# Shaping a minibinder against Escherichia coli YhhL

The surface that this binder covered on YhhL, an uncharacterized Escherichia coli protein, was largely helical and hydrophobic, with polar and charged residues around its edges. All structures and binding outcomes here were computed, and none was checked by experiment.

Target sequence: MLINIGRLLMLCVWGFLILNLVHPFPRPLNIFVNVALIFTVLMHGMQLALLKSTLPKDGPQMTTAEKVRIFLFGVFELLAWQKKFKVKK

Starting binder, 92 residues: SKEKKERKKIQRKILKFFIKVLKGILKYLKKIKKDFKNESKITQKIANKMISTLEKALKRAEKLDKKDDDDNLYDDLFDILADPELQAIPIQ

Computed backbone of the complex, before any changes:
Amino acid sequence: MLINIGRLLMLCVWGFLILNLVHPFPRPLNIFVNVALIFTVLMHGMQLALLKSTLPKDGPQMTTAEKVRIFLFGVFELLAWQKKFKVKK
Amino acid sequence: SKEKKERKKIQRKILKFFIKVLKGILKYLKKIKKDFKNESKITQKIANKMISTLEKALKRAEKLDKKDDDDNLYDDLFDILADPELQAIPIQ
């Protein structure tokens, strides 16, 4: 329940960030929203990379769907993944 | 083991990249704050909050980077990247 609320919140955040790309907000707000977009993309990418670093080389690879979910939902998906699978640190 | 050393190497690369990203974004935000200091109080408030949040994260990341042989690197890096305050950046 809490993870699903976080996922919904993240979708709203993406909508807000993308809206600024399509119809930029007045300066300087559009600048701060653009910075937030770049940071979110990089942060979720780094969270995905961190999780991938725990996967065995010879084992199952992450599916495209799993990668997309982690990129979209960030930490909320990382927490779900850790509970479902015991990752090697 | 070789796998554990490879995982730590990758994780340290992620940490170093995160530090570079934080430094770059902070430099840009401080420039924006300076350029717009006469425009609005709300602009300064937003800039100050984003800068403060990112500086806290940078300090934690730099402290972690100083640990040469951290057996808990994954946990420490995860805690930094998953900080709820960082997740809140887009809604500030």

Each variant was made from the best design so far and compared with it. Residues belong to the binder unless identified as the target's.

## Helices 3 and 4 and the central hydrophobic face

The first variant combined Phe18Leu, Phe78Tyr, Pro90Phe and Ile91Phe. Phe18 had touched target Met46, and Phe78 target Leu50, Leu78, Leu79 and Gln82. Pro90 had rested on target Val13 and Leu17, while Ile91 only grazed that valine.

This form was predicted to grip more tightly, and all four mutations were carried forward. Leu18 kept its partner, and Tyr78 hydrogen-bonded to target Gln82. Phe90 covered target Val35, Ala36 and Phe39, and Phe91 met target Val13 and Ala36. Burying more nonpolar surface probably helped, though no single mutation could be credited.

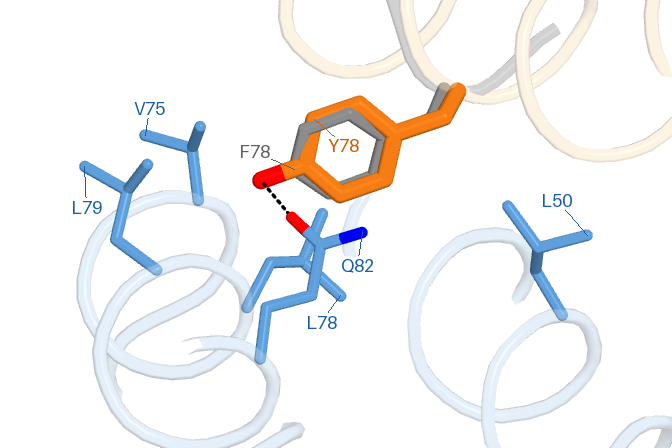
Phe78Tyr, with the old side chain gray, the new one orange, and target residues including Leu50, Leu78 and Gln82 blue. In every panel, a dashed line is a polar contact in that particular model; the text goes by what most predictions agree on, which may be fewer bonds.

Next came Ala47His, Asp75Asn, Tyr78Phe and Phe90Pro. Ala47 had touched target Phe32, Asp75 had formed a salt bridge with target Lys89, and the two aromatics had made the contacts just described.

The predicted effect was to weaken binding. His47 still met target Phe32, but Asn75 traded the salt bridge for a hydrogen bond, Phe78 lacked tyrosine's hydrogen bond, and Pro90 reached only target Phe39. Any of these losses could have contributed.

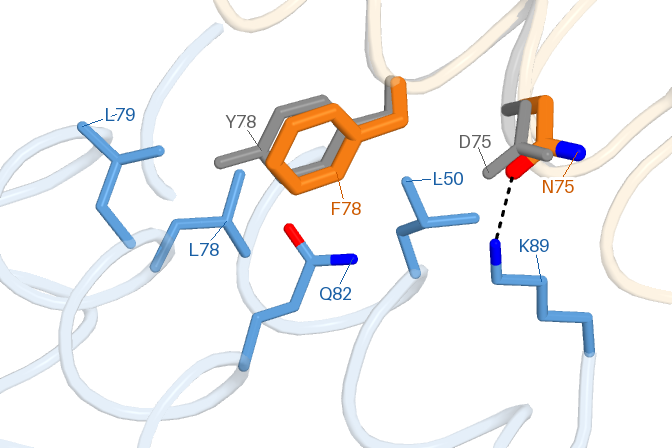
Tyr78Phe and Asp75Asn beside target Leu50, Gln82 and Lys89.

Ile14Thr, Val21Ile, Ala47Met and Phe90Tyr altered four nonpolar sites. Ile14 had lain against target Met46, Ala49 and Leu50, Val21 against target Leu42 and Met46, Ala47 against target Phe32, and Phe90 around target Phe39.

The set was strongly unfavorable for predicted binding. Ile21 and Met47 kept their partners, but Thr14 retained only target Met46. Tyr90 shifted toward target Met10, Val13 and Thr40 and hydrogen-bonded to target His44. Adding hydroxyls at hydrophobic sites may have cost more than that bond repaid.

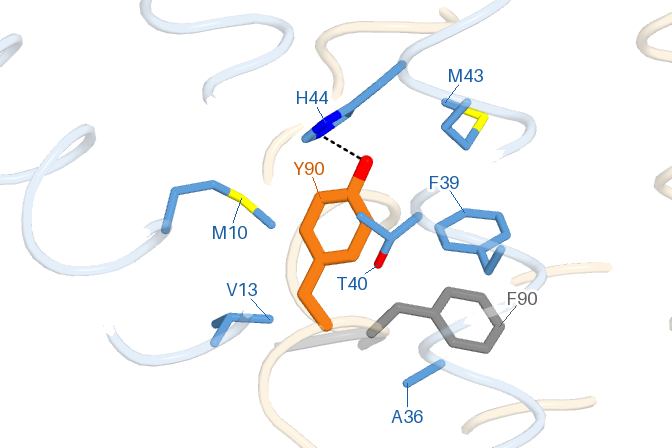
Phe90Tyr among target Met10, Val13, Phe39, Thr40 and His44.

## The two ends of the interface

Ile46Phe and Ala47Val changed two neighbors of target Phe32, alongside Ala57Thr at a position without steady target contact.

The modelled grip was about as tight as before, and the mutations were not kept. Both enlarged side chains still touched only target Phe32, and Thr57 found no steady partner, suggesting that the extra bulk added little.

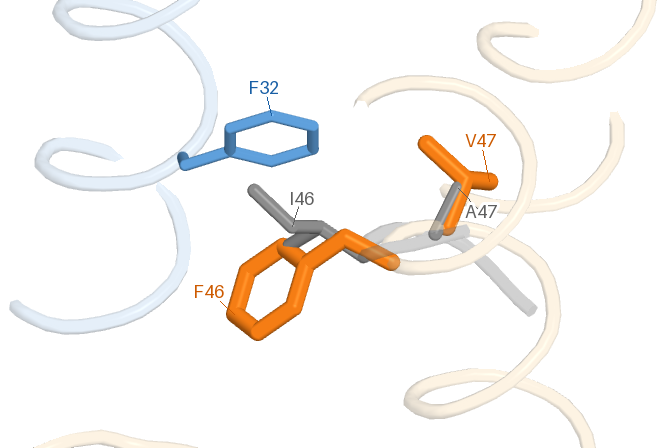
Ile46Phe and Ala47Val next to target Phe32.

Another variant carried Arg7Lys, Thr43Val, Gln87Asn and Phe90Pro. Arg7 had touched target Ser53 and Thr54 and hydrogen-bonded to the backbone of target Lys89. Thr43 had met target Pro28 and Phe32, Gln87 target Val75, and Phe90 the patch around target Phe39.

Together they weakened computed binding. Lys7 bonded to the backbone of target Thr54 instead, Val43 kept its partners, and Asn87 added a hydrogen bond to target Gln47. Proline again covered less than phenylalanine, one plausible cause of the decline.

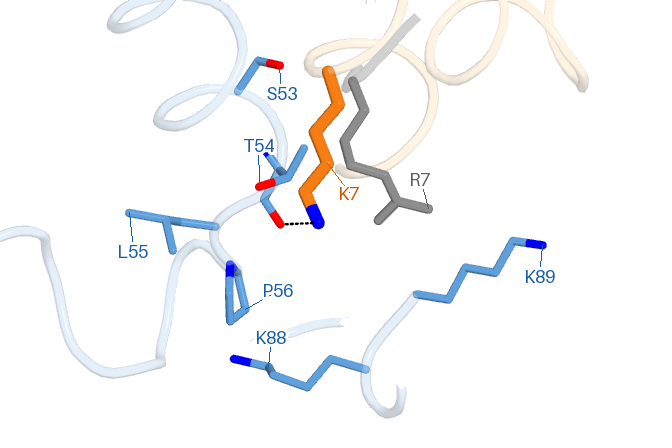
Arg7Lys near target Ser53, Thr54 and Lys89.

## The binder's C-terminal tail

Ala47Trp, Tyr78Met and Gln92Met were tried together. Ala47 had touched target Phe32, and Tyr78 target Leu50, Leu78 and Gln82. Gln92 had met target Met10 and hydrogen-bonded to target Thr40 and His44.

The combination was slightly favorable for predicted binding and became the best design so far. Trp47 spanned target Ile31 and Phe32, while Met78 kept both leucines but gave up the glutamine. Met92 settled against target Phe39, Thr40 and Met43, bonding through its backbone to target His44. Added hydrophobic contact may have narrowly outweighed the lost hydrogen bonds.

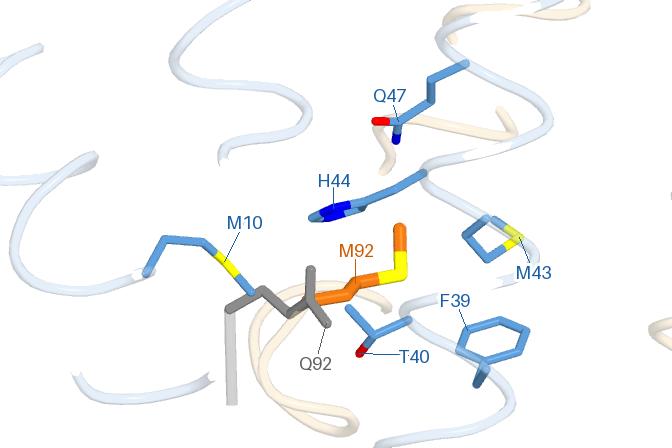
Gln92Met beside target Phe39, Thr40, Met43 and His44.

Gln87Asn, Phe90Pro and Met92Gln followed. Gln87 had touched target Val75, Phe90 target Val35 and Phe39, and Met92 the site just described.

This form was predicted to grip far less tightly. Asn87 hydrogen-bonded to target Gln47, but Pro90 kept only target Phe39, and Gln92 moved to target Phe32. Removing two hydrophobic anchors at once probably unseated the tail.

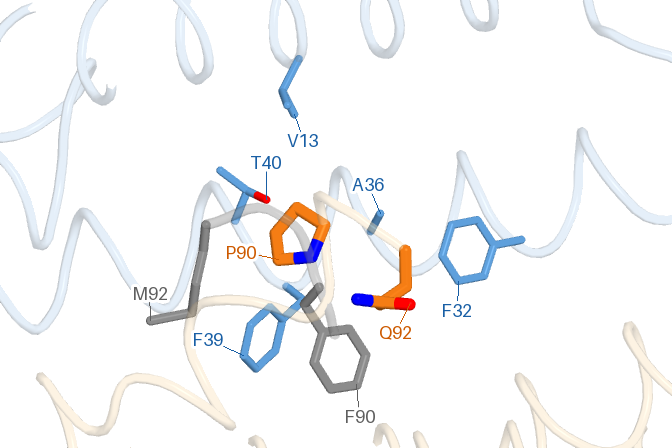
Met92Gln and Phe90Pro near target Phe32, Phe39 and Thr40, with the old binder laid onto the new pose.

## Along helix 1 and its adjoining loop

Val21Phe and Asp35Trp replaced a valine that touched target Leu42 and Met46 and an aspartate that only brushed target Arg27.

They left predicted binding about as it was and were not adopted. Phe21 met target Phe39, Leu42 and Met43, but Leu22 and Ile25 lost contact with target Phe39, and Trp35 remained marginal. The ring at position 21 seemed merely to take over its neighbors' work.

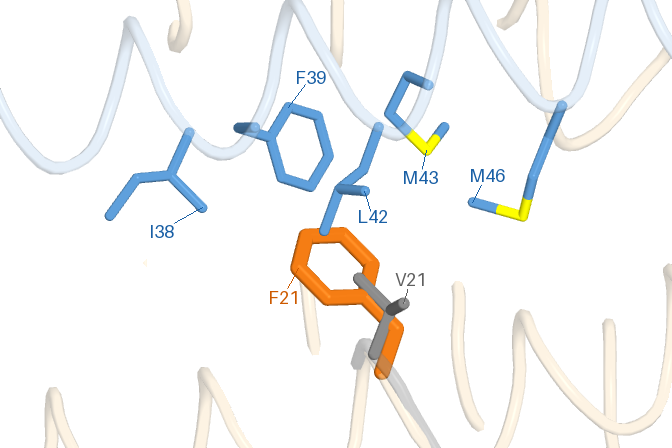
Val21Phe facing target Phe39, Leu42, Met43 and Met46.

Leu18Ala was paired with Glu39Trp. Leu18 had rested on target Met43 and Met46, and Glu39 had formed a salt bridge with target Arg27.

The pair was slightly unfavorable for modelled binding. Ala18 reached only target Met46, while Trp39 lay against target Arg27 and Pro28. The indole's contacts perhaps fell short of replacing both a charge pair and the leucine's reach.

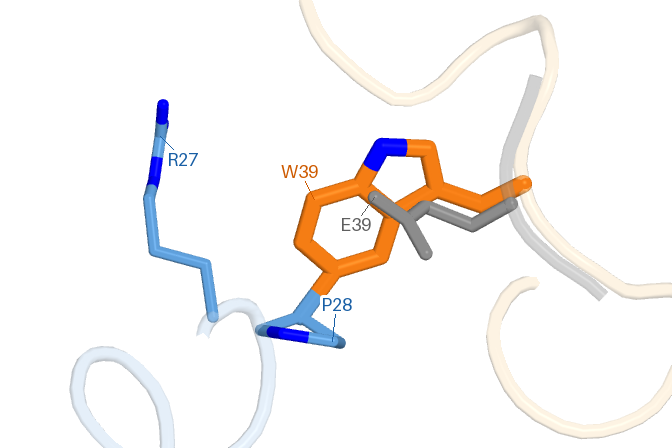
Glu39Trp beside target Arg27 and Pro28.

Ile25Phe and Trp47Val came next. Ile25 had touched target Phe39, and Trp47 target Ile31 and Phe32.

This form was predicted to hold the target more tightly, and both mutations were carried forward. Phe25 spread across target Val35, Ile38, Phe39 and Leu42. Val47 kept target Phe32, which Phe36 and Thr43 now also touched. The ring likely filled a hydrophobic patch, and valine may have let its neighbors approach, but the two effects were not separated.

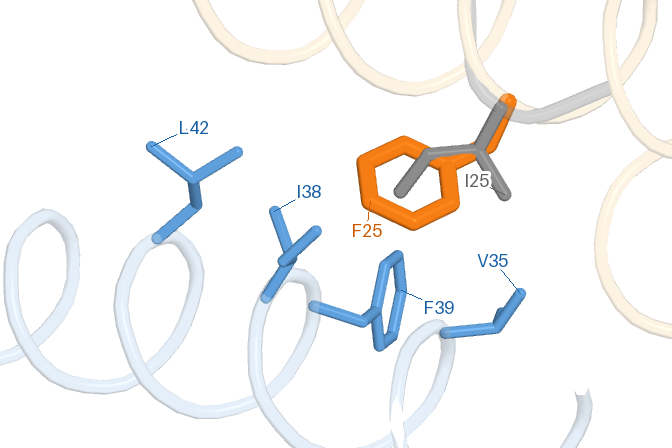
Ile25Phe against target Val35, Ile38, Phe39 and Leu42.

## The polar rim

One variant joined Arg7Lys, Ile46Phe, Met78Tyr and Gln87Asn. Arg7 had touched target Ser53 and Thr54, Ile46 target Phe32, Met78 target Leu50 and Leu78, and Gln87 target Val75.

The computed effect was to weaken binding greatly. Phe46 kept its partner, and Lys7, Tyr78 and Asn87 hydrogen-bonded to the target's Thr54 backbone, Gln82 and Gln47, respectively. However, Asn87 left target Val75, and Gln11, Leu18 and Val21 lost contacts with the hydrophobic face. Looser packing may have outweighed the new bonds.

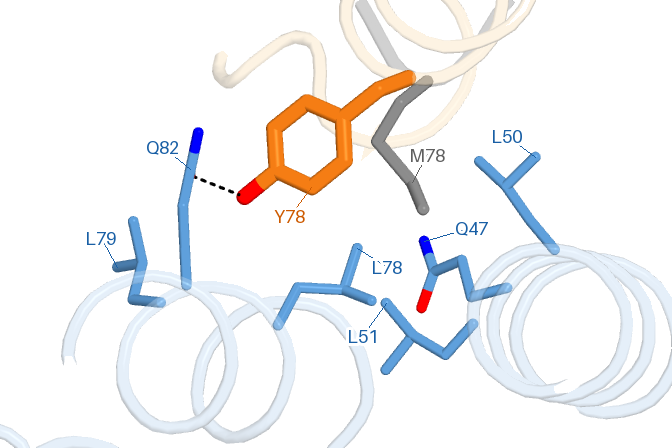
Met78Tyr among target Leu50, Leu78 and Gln82.

Ile46Phe, Met78Tyr and Gln87Asn were then tried with Arg7 retained, starting from the same contacts.

The trio was unfavorable for predicted binding, though less severely. Tyr78 again bonded to target Gln82, and Phe46 and Asn87 kept their partners, but Ala82 lost target Val75 and Phe90 lost a backbone hydrogen bond to target Thr40. The mutated residues' own contacts did not explain the decline. The milder result suggested that Lys7 had added to the damage in this background.

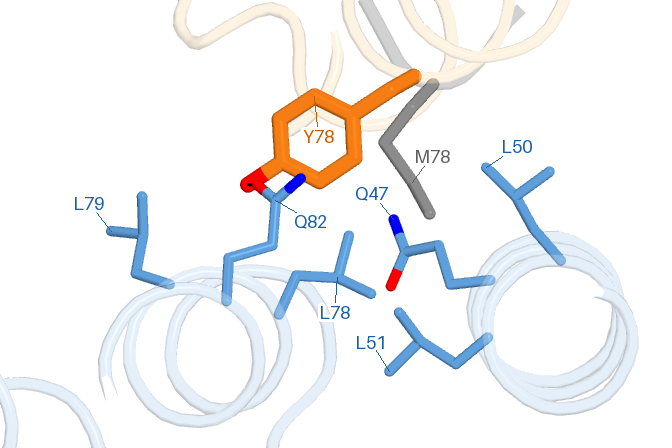
Met78Tyr with target Gln47, Leu50, Leu78 and Gln82.

Glu6Trp, Arg7Thr, Ile10Leu and Gln11Asn changed the start of helix 1. Glu6 had formed a salt bridge with target Lys57, and Arg7 had touched target Ser53 and Thr54. Ile10 had grazed that serine, while Gln11 hydrogen-bonded to it and touched target Leu50.

The predicted grip was far looser. Trp6 lay against target Lys57 with no charge to pair, and Thr7 bonded to the backbone of target Ser53 but lost target Thr54. Leu10 met the serine, and Asn11 kept both partners. The missing salt bridge and shorter polar side chains were plausible causes.

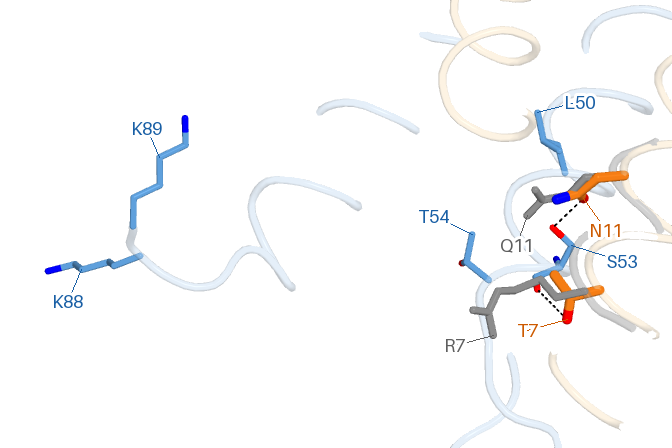
Gln11Asn and Arg7Thr near target Leu50, Ser53 and Thr54.

Arg7Lys, Ile32Leu and Ile46Phe were also combined. Arg7 had met target Ser53 and Thr54, Ile32 had scarcely reached target Ile31, and Ile46 had touched target Phe32.

They left modelled binding essentially unchanged and were not kept. Lys7 again bonded to the backbone of target Thr54, Leu32 met target Ile31, and Phe46 stayed on target Phe32. Any cost of lysine thus seemed to depend on the accompanying mutations.

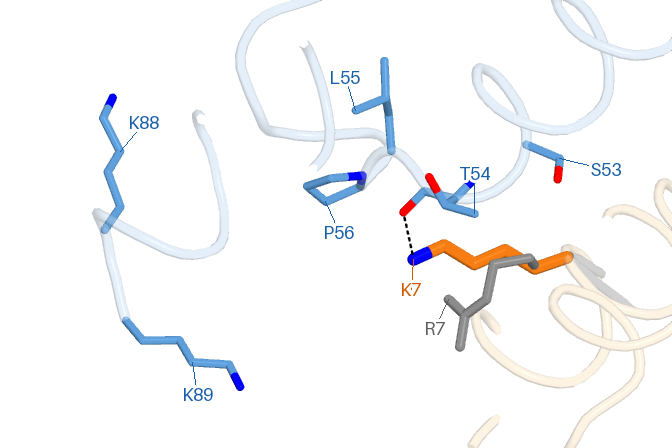
Arg7Lys beside target Ser53, Thr54 and Pro56.

## The interface as a whole

The best design overall came from the Ile25Phe and Trp47Val variant and was predicted to bind far better than the starting binder, with a confidently modelled interface. Its net changes were Phe18Leu, Ile25Phe, Ala47Val, Phe78Met, Pro90Phe, Ile91Phe and Gln92Met.

Its sequence: SKEKKERKKIQRKILKFLIKVLKGFLKYLKKIKKDFKNESKITQKIVNKMISTLEKALKRAEKLDKKDDDDNLYDDLMDILADPELQAIFFM

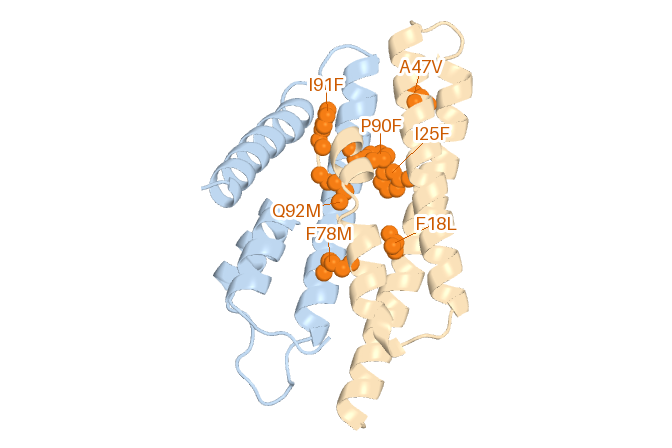
The whole final complex, with the target pale blue, the binder pale orange, and side chains that differ from the start as orange spheres.

The predictions favored broad hydrophobic coverage of the target from Phe32 to Leu50. That meant phenylalanines at binder positions 25 and 90 and methionine at 92 around target Phe39, with aliphatic side chains at 14, 18, 21 and 81 around target Met46. Valine sufficed at 47, and methionine at 78. At the rim, they favored keeping acidic Glu6, Glu39 and Asp75 opposite the target's positive charges, along with the long polar side chains of Arg7, Gln11 and Gln87.

The predictions disfavored variants carrying proline or tyrosine at 90, threonine at 14 or asparagine at 87, although each always came with other mutations. In these models, a new hydrogen bond was generally a poor exchange for hydrophobic packing or a salt bridge.